# Designing a minibinder for a clostridial anti-sigma factor antagonist

The target is an anti-sigma factor antagonist from Clostridia, or possibly one domain of it.

Target sequence: MPVTIETNGSTMTARLSGELDHHHTQKLREEIDRSVQKERPARLALDFSGVEFMDSSGIGLVLGRYRMMQELNGKLVLRAMPPHIRRVMRVAGIGSLEIEEESCV

Starting binder: NNRRRRRLSPRARDRIIRYIGFILDLIEEVVREGIEEGFSKRYLRRFVESSGEHIEELLDLVGDPDLAREARRRIRRLERLVDRQ

This is the structural model for those sequences.
């Protein structure tokens, strides 16, 4: 499933779904990065509400986008993480980075 | 194909090698901390297996037999750790 990217004000939201593994993340990275370079949002939100599973490549996708947004003086937002995804992110050390987290609003 | 991967610049190759090391450390951290946090054995097995495939893809880009041997040894150790919890 391709990523859905929407912009609302200064926030770009990339809606992720299914399995974030090495088979799926290369195209996701490319599409997200292309959109960010063109629109240069103040915030990139990664929406995990539809994500069922995530391996190390999925974590790498998050870390790479964090670095990219730091370079652009923007912010990365992790949105709507299911409990099991949030737990993996926490043990992977994502919570120690300057990354904004949002639950379902 | 594999022959084209041997044309990586030395700088690009070094970055991938460093990234492999980083990802291996990340997998180990998730496994060890996940065991302490009470993650299910089923989930950790899937995480290690799928992440190992990620490592294999990166190893194919580099083509370094010694690095591949070491990386595979580390992954097998983590698989055993998960199975014995």
């Amino acid at each position: 499933m391709p990523v859905t990217i929407e912009t609302n004000g200064s926030t770009m939201t990339a809606r992720l779904s299914g399995e974030l593994d090495h088979h799926h993340t290369q195209k996701l990275r490319e599409e997200i990065d292309r959109s960010v370079q063109k629109e240069r949002p103040a915030r990139l939100a990664l929406d995990f509400s539809g994500v069922e599973f995530m391996d190390s490549s999925g974590i790498g996708l998050v870390l790479g986008r964090y670095r990219m947004m730091q370079e652009l003086n923007g912010k990365l937002v992790l949105r709507a993480m299911p409990p099991h995804i949030r737990r993996v992110m926490r043990v992977a050390g994502i919570g120690s980075l300057e990354i904004e987290e949002e639950s379902c609003v | 194909n594999n022959r084209r991967r041997r044309r990586l610049s030395p700088r690009a190759r070094d970055r991938i090698i460093r990234y492999i090391g980083f990802i291996l450390d990340l997998i180990e951290e998730v496994v060890r901390e996940g065991i302490e946090e009470g993650f299910s054995k089923r989930y950790l097995r899937r995480f290690v297996e799928s992440s190992g495939e990620h490592i294999e893809e990166l190893l194919d880009l580099v083509g370094d037999p010694d690095l591949a041997r070491e990386a595979r040894r580390r992954i097998r150790r983590l698989e055993r750790l998960v199975d014995r919890q």

Every structure and effect on binding described here is a computed prediction, not a measurement.

## 1. F47Y

What does adding a hydroxyl to the binder's Phe47, in helix 3, do? F47Y is predicted to be deleterious. Phenylalanine rests against the target's Met54, Asp55 and Ile59, while tyrosine meets Asp55, Ser56 and Ile59. The hydroxyl finds no hydrogen bond, so burying it may be costly. The starting design remains the incumbent, the best so far.

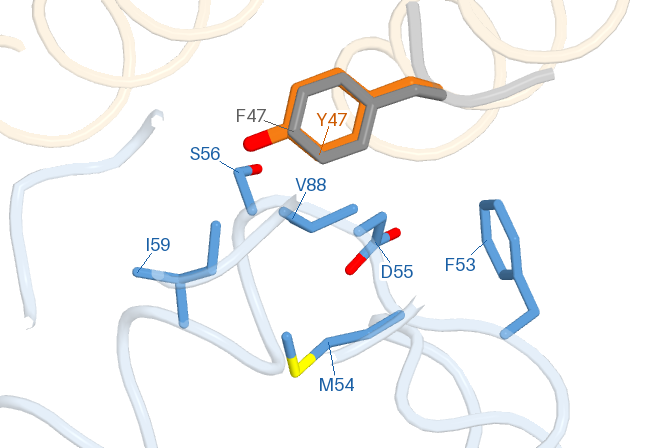
F47Y near target Met54, Asp55, Ser56 and Ile59, with the old side chain gray, the new one orange and target residues blue. Throughout, dashed lines are the polar contacts of just the one model drawn; the description keeps to bonds found in a majority of the models.

## 2. R46V

Can valine stand in for the binder's neighboring Arg46? The substitution is predicted to be damaging and is dropped. Both side chains touch the target's Phe53, but only arginine forms a salt bridge with its Glu19. Losing that charge pair is the likely cost.

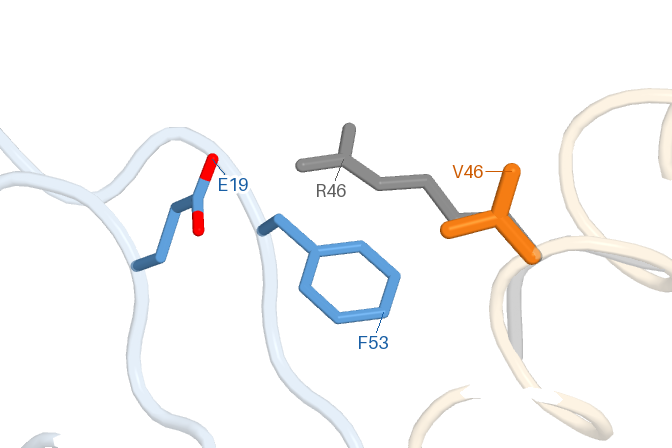
R46V beside target Glu19 and Phe53.

## 3. I23Y

How does a tyrosine fare at position 23, in binder helix 2? I23Y is predicted to be beneficial. Isoleucine only grazes the target's Ser56, whereas the ring lies across Ser56, Ser57 and Gly60. These small residues probably leave room for a broad, flat side chain. This design becomes the incumbent.

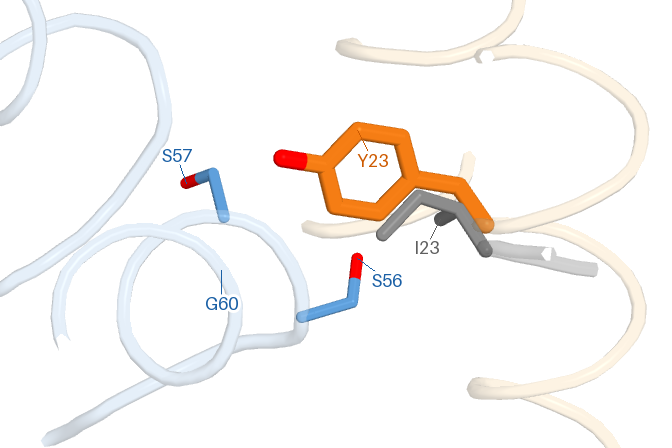
I23Y with target Ser56, Ser57 and Gly60.

## 4. S51N+H54Q

What if two polar residues in helix 3 become amides? The pair is predicted to be severely deleterious and is discarded. In the incumbent, binder Ser51 hydrogen-bonds to the backbone and side chain of target Ser56, and binder His54 leans on target His22 and Ser57. The variant has no reliable docked arrangement, and the blame cannot be divided.

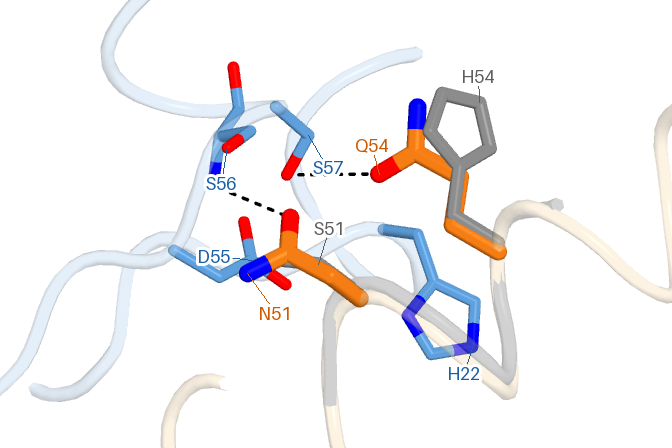
S51N+H54Q near target His22, Asp55, Ser56 and Ser57.

## 5. Q85L

Does the binder's C-terminal residue matter? Q85L is predicted to be neutral. Neither side chain keeps a steady hold on the target. Elsewhere, binder His54 gains a hydrogen bond to target Ser56 and binder Leu26 loses touch with that serine. The incumbent stands.

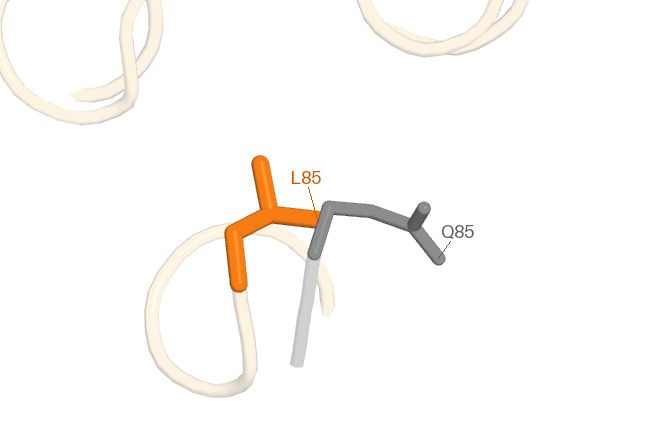
Q85L, with no target residue close enough to draw.

## 6. D14E+L26V

What follows from two conservative substitutions in helix 2? Together they are predicted to be damaging, and neither is kept. Position 14 has no lasting target contact either way. Binder Leu26 reaches the target's Ser56 and Ile59, but the shorter valine reaches only Ile59. That lost reach is the likelier cause, though it is not tested alone.

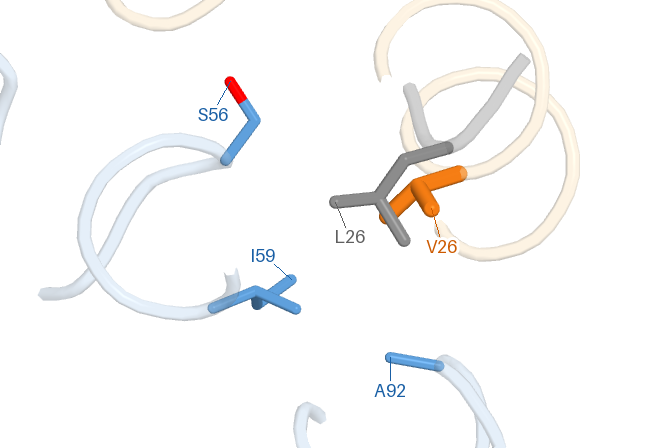
L26V near target Ser56, Ile59 and Ala92.

## 7. F47L

Is leucine a fair replacement for the binder's Phe47? The change is predicted to be strongly deleterious, so phenylalanine stays. In the incumbent, the ring sits against target Asp55, Ser56 and Ile59, while leucine merely brushes Phe53, Met54 and Asp55. Hydrophobicity alone seems insufficient without the ring's size and shape.

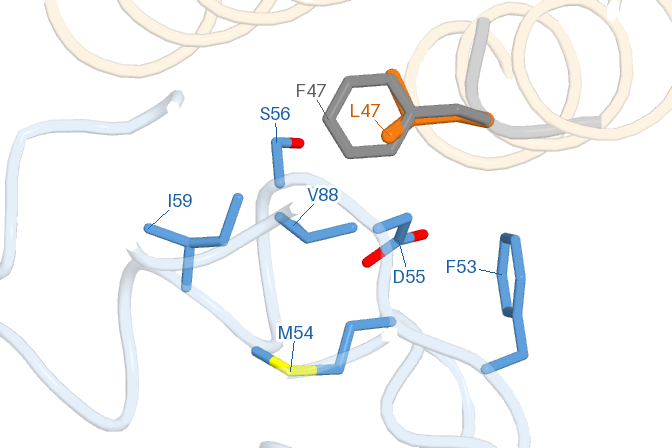
F47L among target Phe53, Met54, Asp55, Ser56 and Ile59.

## 8. E53T

What happens when Glu53 in binder helix 3 becomes threonine? This is predicted to be tolerated, with no real gain or loss. Glutamate touches the target's His22 and threonine makes no stable contact, suggesting that this interaction contributes little. The incumbent is unchanged.

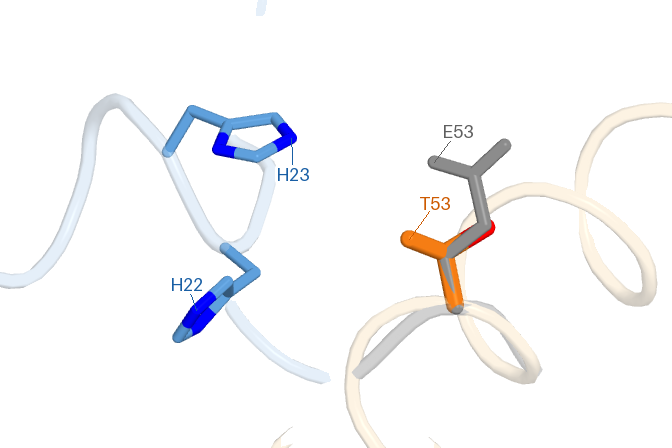
E53T near target His22 and His23.

## 9. Y23L

Would leucine serve at binder position 23? Y23L is predicted to be deleterious. Leucine keeps the target's Ser56 but gives up Ser57 and Gly60, and binder Glu37 also parts from target Val91. Like isoleucine, it apparently covers too little of this patch. Tyrosine is retained.

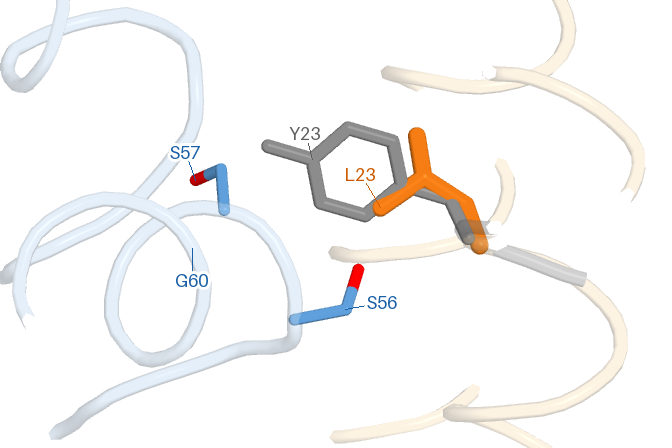
Y23L with target Ser56, Ser57 and Gly60.

## 10. I27V+S51N

How does the binder respond to valine at 27 with asparagine at 51? The combination is predicted to be highly damaging and is set aside. Both original residues engage the target's Ser56, Ile27 by packing and Ser51 by hydrogen bonding. The variant cannot be placed with confidence, perhaps because two supports of one residue change at once.

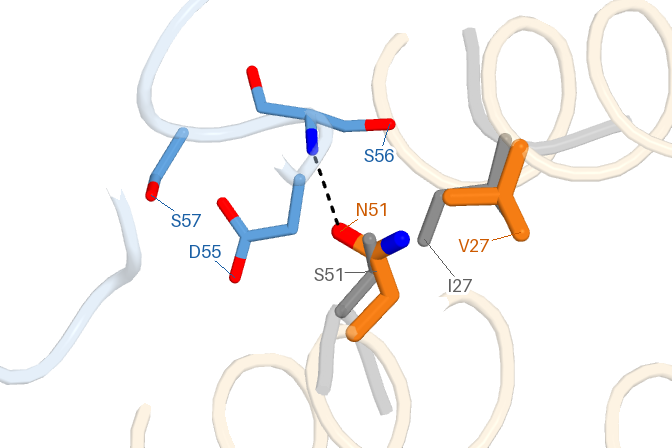
I27V+S51N near target Asp55, Ser56 and Ser57.

## 11. G38W+S51N

And if Asn51 comes with a tryptophan in the loop after helix 2? This design is predicted to be strongly deleterious and is not kept. Trp38 lies against the target's Arg87, which glycine hardly reaches. Asn51 preserves the hydrogen bonds to target Ser56 and also touches Asp55.

Helix 2 trades contacts. The binder's Leu26 and Glu29 gain target Val91, and its Glu33 forms a salt bridge with target Arg87. Meanwhile binder Ile27, Val30 and Glu37 lose their links to target Ser56, Ala92 and Arg87, respectively. The contacts give no clear explanation. Asn51 is common to three poor designs, which makes it suspect, but it never appears alone.

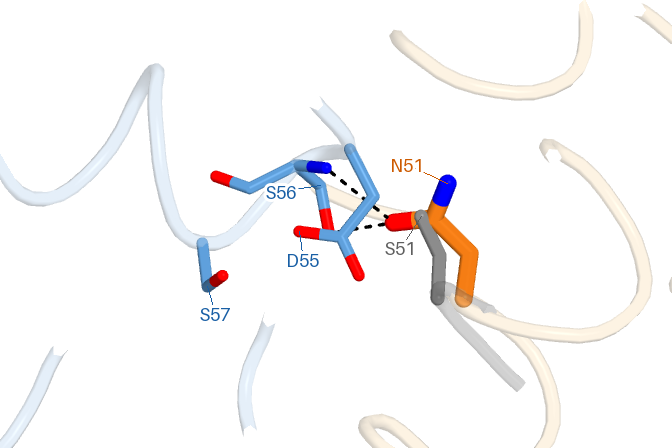
S51N beside target Asp55, Ser56 and Ser57.

## 12. G38E

What does an acid do at the same loop position? G38E is predicted to be neutral, leaving the incumbent in place. Like glycine, glutamate only skims the target's Arg87, and no salt bridge forms. Binder Glu37 loses its contact with target Val91 at no evident cost.

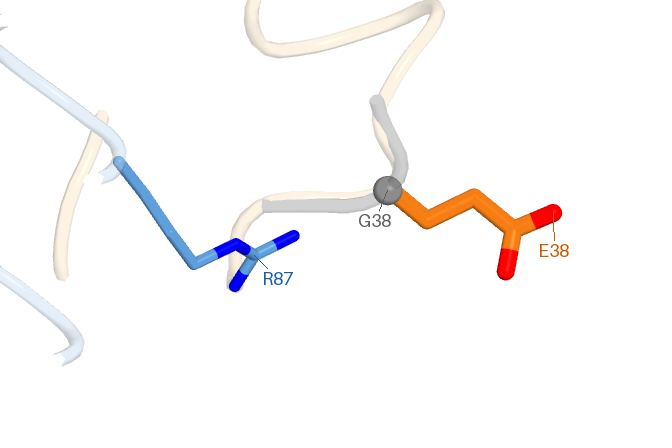
G38E near target Arg87.

## 13. S51R

Can binder position 51 take an arginine? S51R is predicted to be severely damaging, and serine stays. The binder docks differently, with Arg51 hydrogen-bonding to the backbone of target Val91 and Ala92 instead of to Ser56. The original site probably lacks room for so long a side chain.

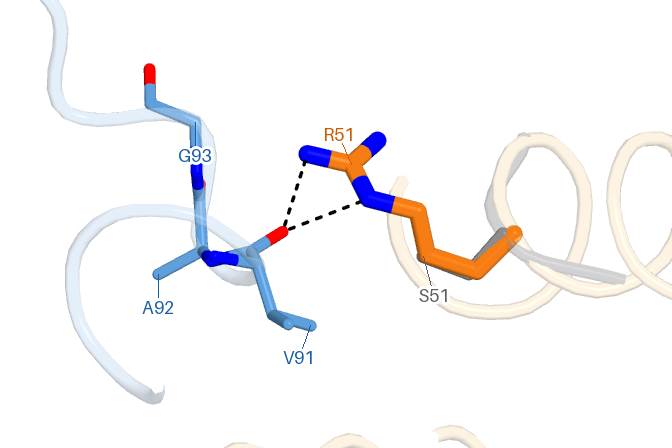
S51R with target Val91, Ala92 and Gly93, the old binder laid onto the new pose.

## 14. F47R

What about arginine in place of the binder's Phe47? The effect is predicted to be strongly deleterious, and the design is dropped. Phenylalanine's packing on target Asp55, Ser56 and Ile59 gives way to an uncertain docking. Despite the nearby aspartate, a flexible, charged chain seems ill suited to this partly hydrophobic site.

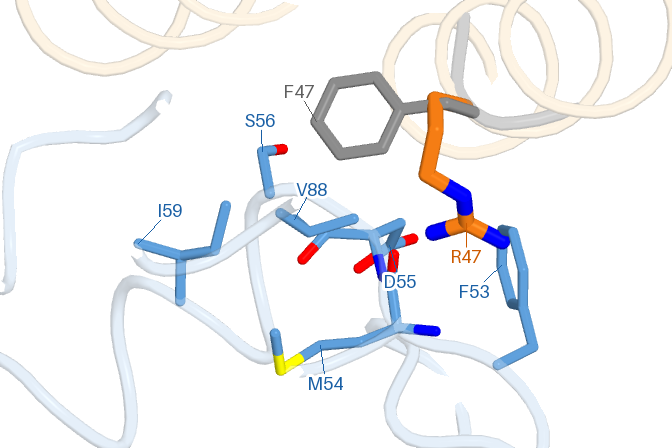
F47R near target Asp55, Ser56 and Ile59, the variant laid onto the earlier design's pose.

## 15. Y23S+F47N

What happens when two of the binder's aromatic residues become small and polar? The exchange is predicted to be very damaging, so both rings stay. Tyr23 covers target Ser56, Ser57 and Gly60, and Phe47 covers Asp55, Ser56 and Ile59. With both replaced, no dependable complex emerges. Each loss plausibly contributes, given the earlier single substitutions.

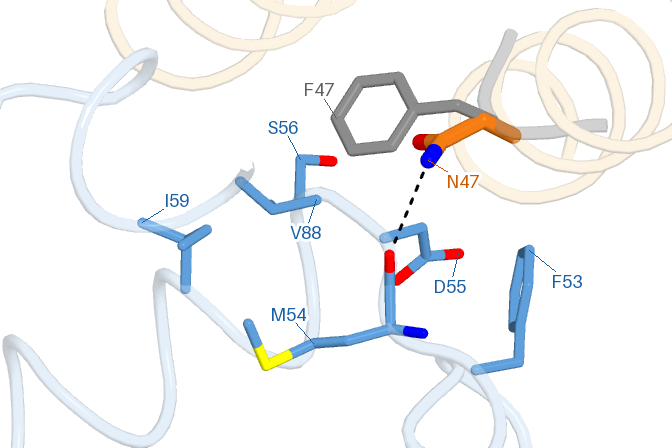
F47N near target Met54, Asp55, Ser56 and Ile59.

## 16. F39Y

How does a hydroxyl affect the binder's loop residue Phe39? F39Y is predicted to be tolerated, without displacing the incumbent. The ring leaves target Val88 and Val91, meets His84, and adds a hydrogen bond to its existing contact with Arg87.

Binder Phe22 picks up target Ile59, and binder Leu26 and Glu29 pick up target Val91. The binder's Val30, Glu33 and Glu37 lose their links to target Ala92, Val91 and Arg87, respectively. Gains and losses appear to cancel.

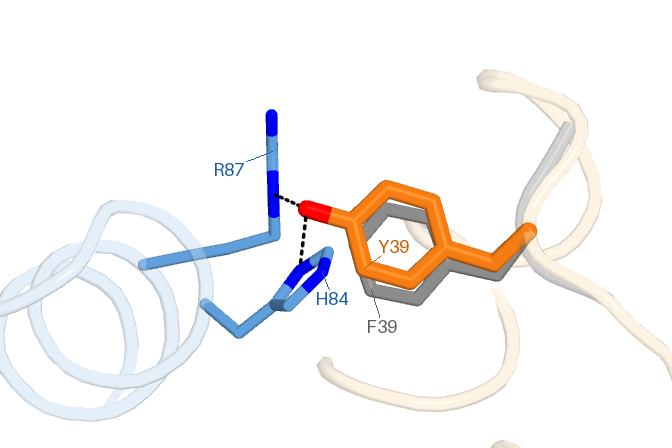
F39Y with target His84 and Arg87, the old binder laid onto the new pose.

## 17. E29Q+E57M

What comes of replacing a glutamate in each of helices 2 and 3? The pair is predicted to be advantageous, making this design the incumbent. Binder Glu29 scarcely reaches target Val91 and Ala92, whereas Gln29 hydrogen-bonds to the backbone of both. An amide can donate to backbone carbonyls, which a charged carboxylate cannot.

Binder Met57 gives up glutamate's hydrogen bond to target His22 and keeps only a glancing touch. Gln29 therefore looks the likelier source of the gain, but neither substitution is isolated.

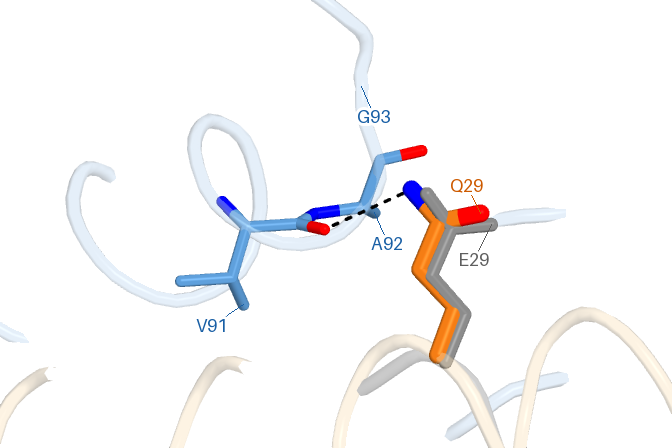
E29Q with target Val91, Ala92 and Gly93.

## 18. L26A+Q29H

How do alanine at 26 and histidine at 29 work together in helix 2? They are predicted to be deleterious and are not adopted. Binder Leu26 touches target Ser56, Ile59 and Ala92, none of which alanine holds. His29 keeps the backbone hydrogen bond to target Val91 but not to Ala92. Either loss could be responsible.

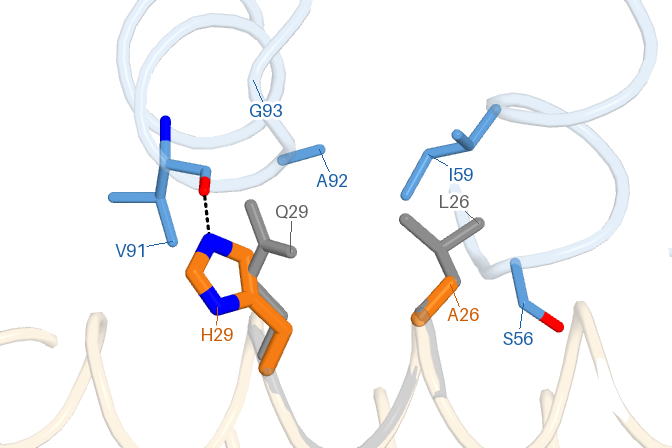
L26A+Q29H near target Ser56, Ile59, Val91 and Ala92.

## What the predictions favor

The best design overall comes from step 17 and carries I23Y+E29Q+E57M. It is predicted to improve on the starting binder, with a confidently modelled interface.

Final binder: NNRRRRRLSPRARDRIIRYIGFYLDLIEQVVREGIEEGFSKRYLRRFVESSGEHIEMLLDLVGDPDLAREARRRIRRLERLVDRQ

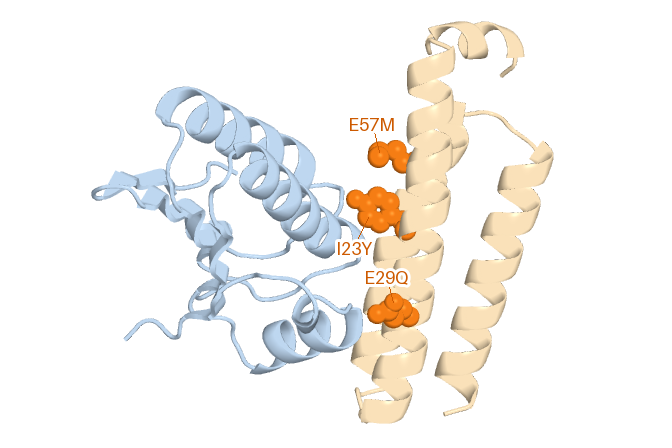
The final complex, with the target pale blue, the binder pale orange and side chains that differ from the start as orange spheres.

Much of the interface centers on the target's stretch from Asp55 to Gly60. Here the predictions favor phenylalanine at binder position 47, tyrosine at 23 and a small, hydrogen-bonding serine at 51. Leu26 and Ile27 also seem worth keeping, although they are changed only in pairs.

Further out, the predictions favor the binder's Arg46 opposite target Glu19, and probably a hydrogen-bond donor such as Gln29 facing the backbone of target Val91 and Ala92. Binder position 39 accepts phenylalanine or tyrosine, while G38E, E53T and Q85L make little difference.

The predictions argue against tyrosine, leucine or arginine at binder position 47, aliphatic side chains at 23, removing the charge at 46, and enlarging Ser51.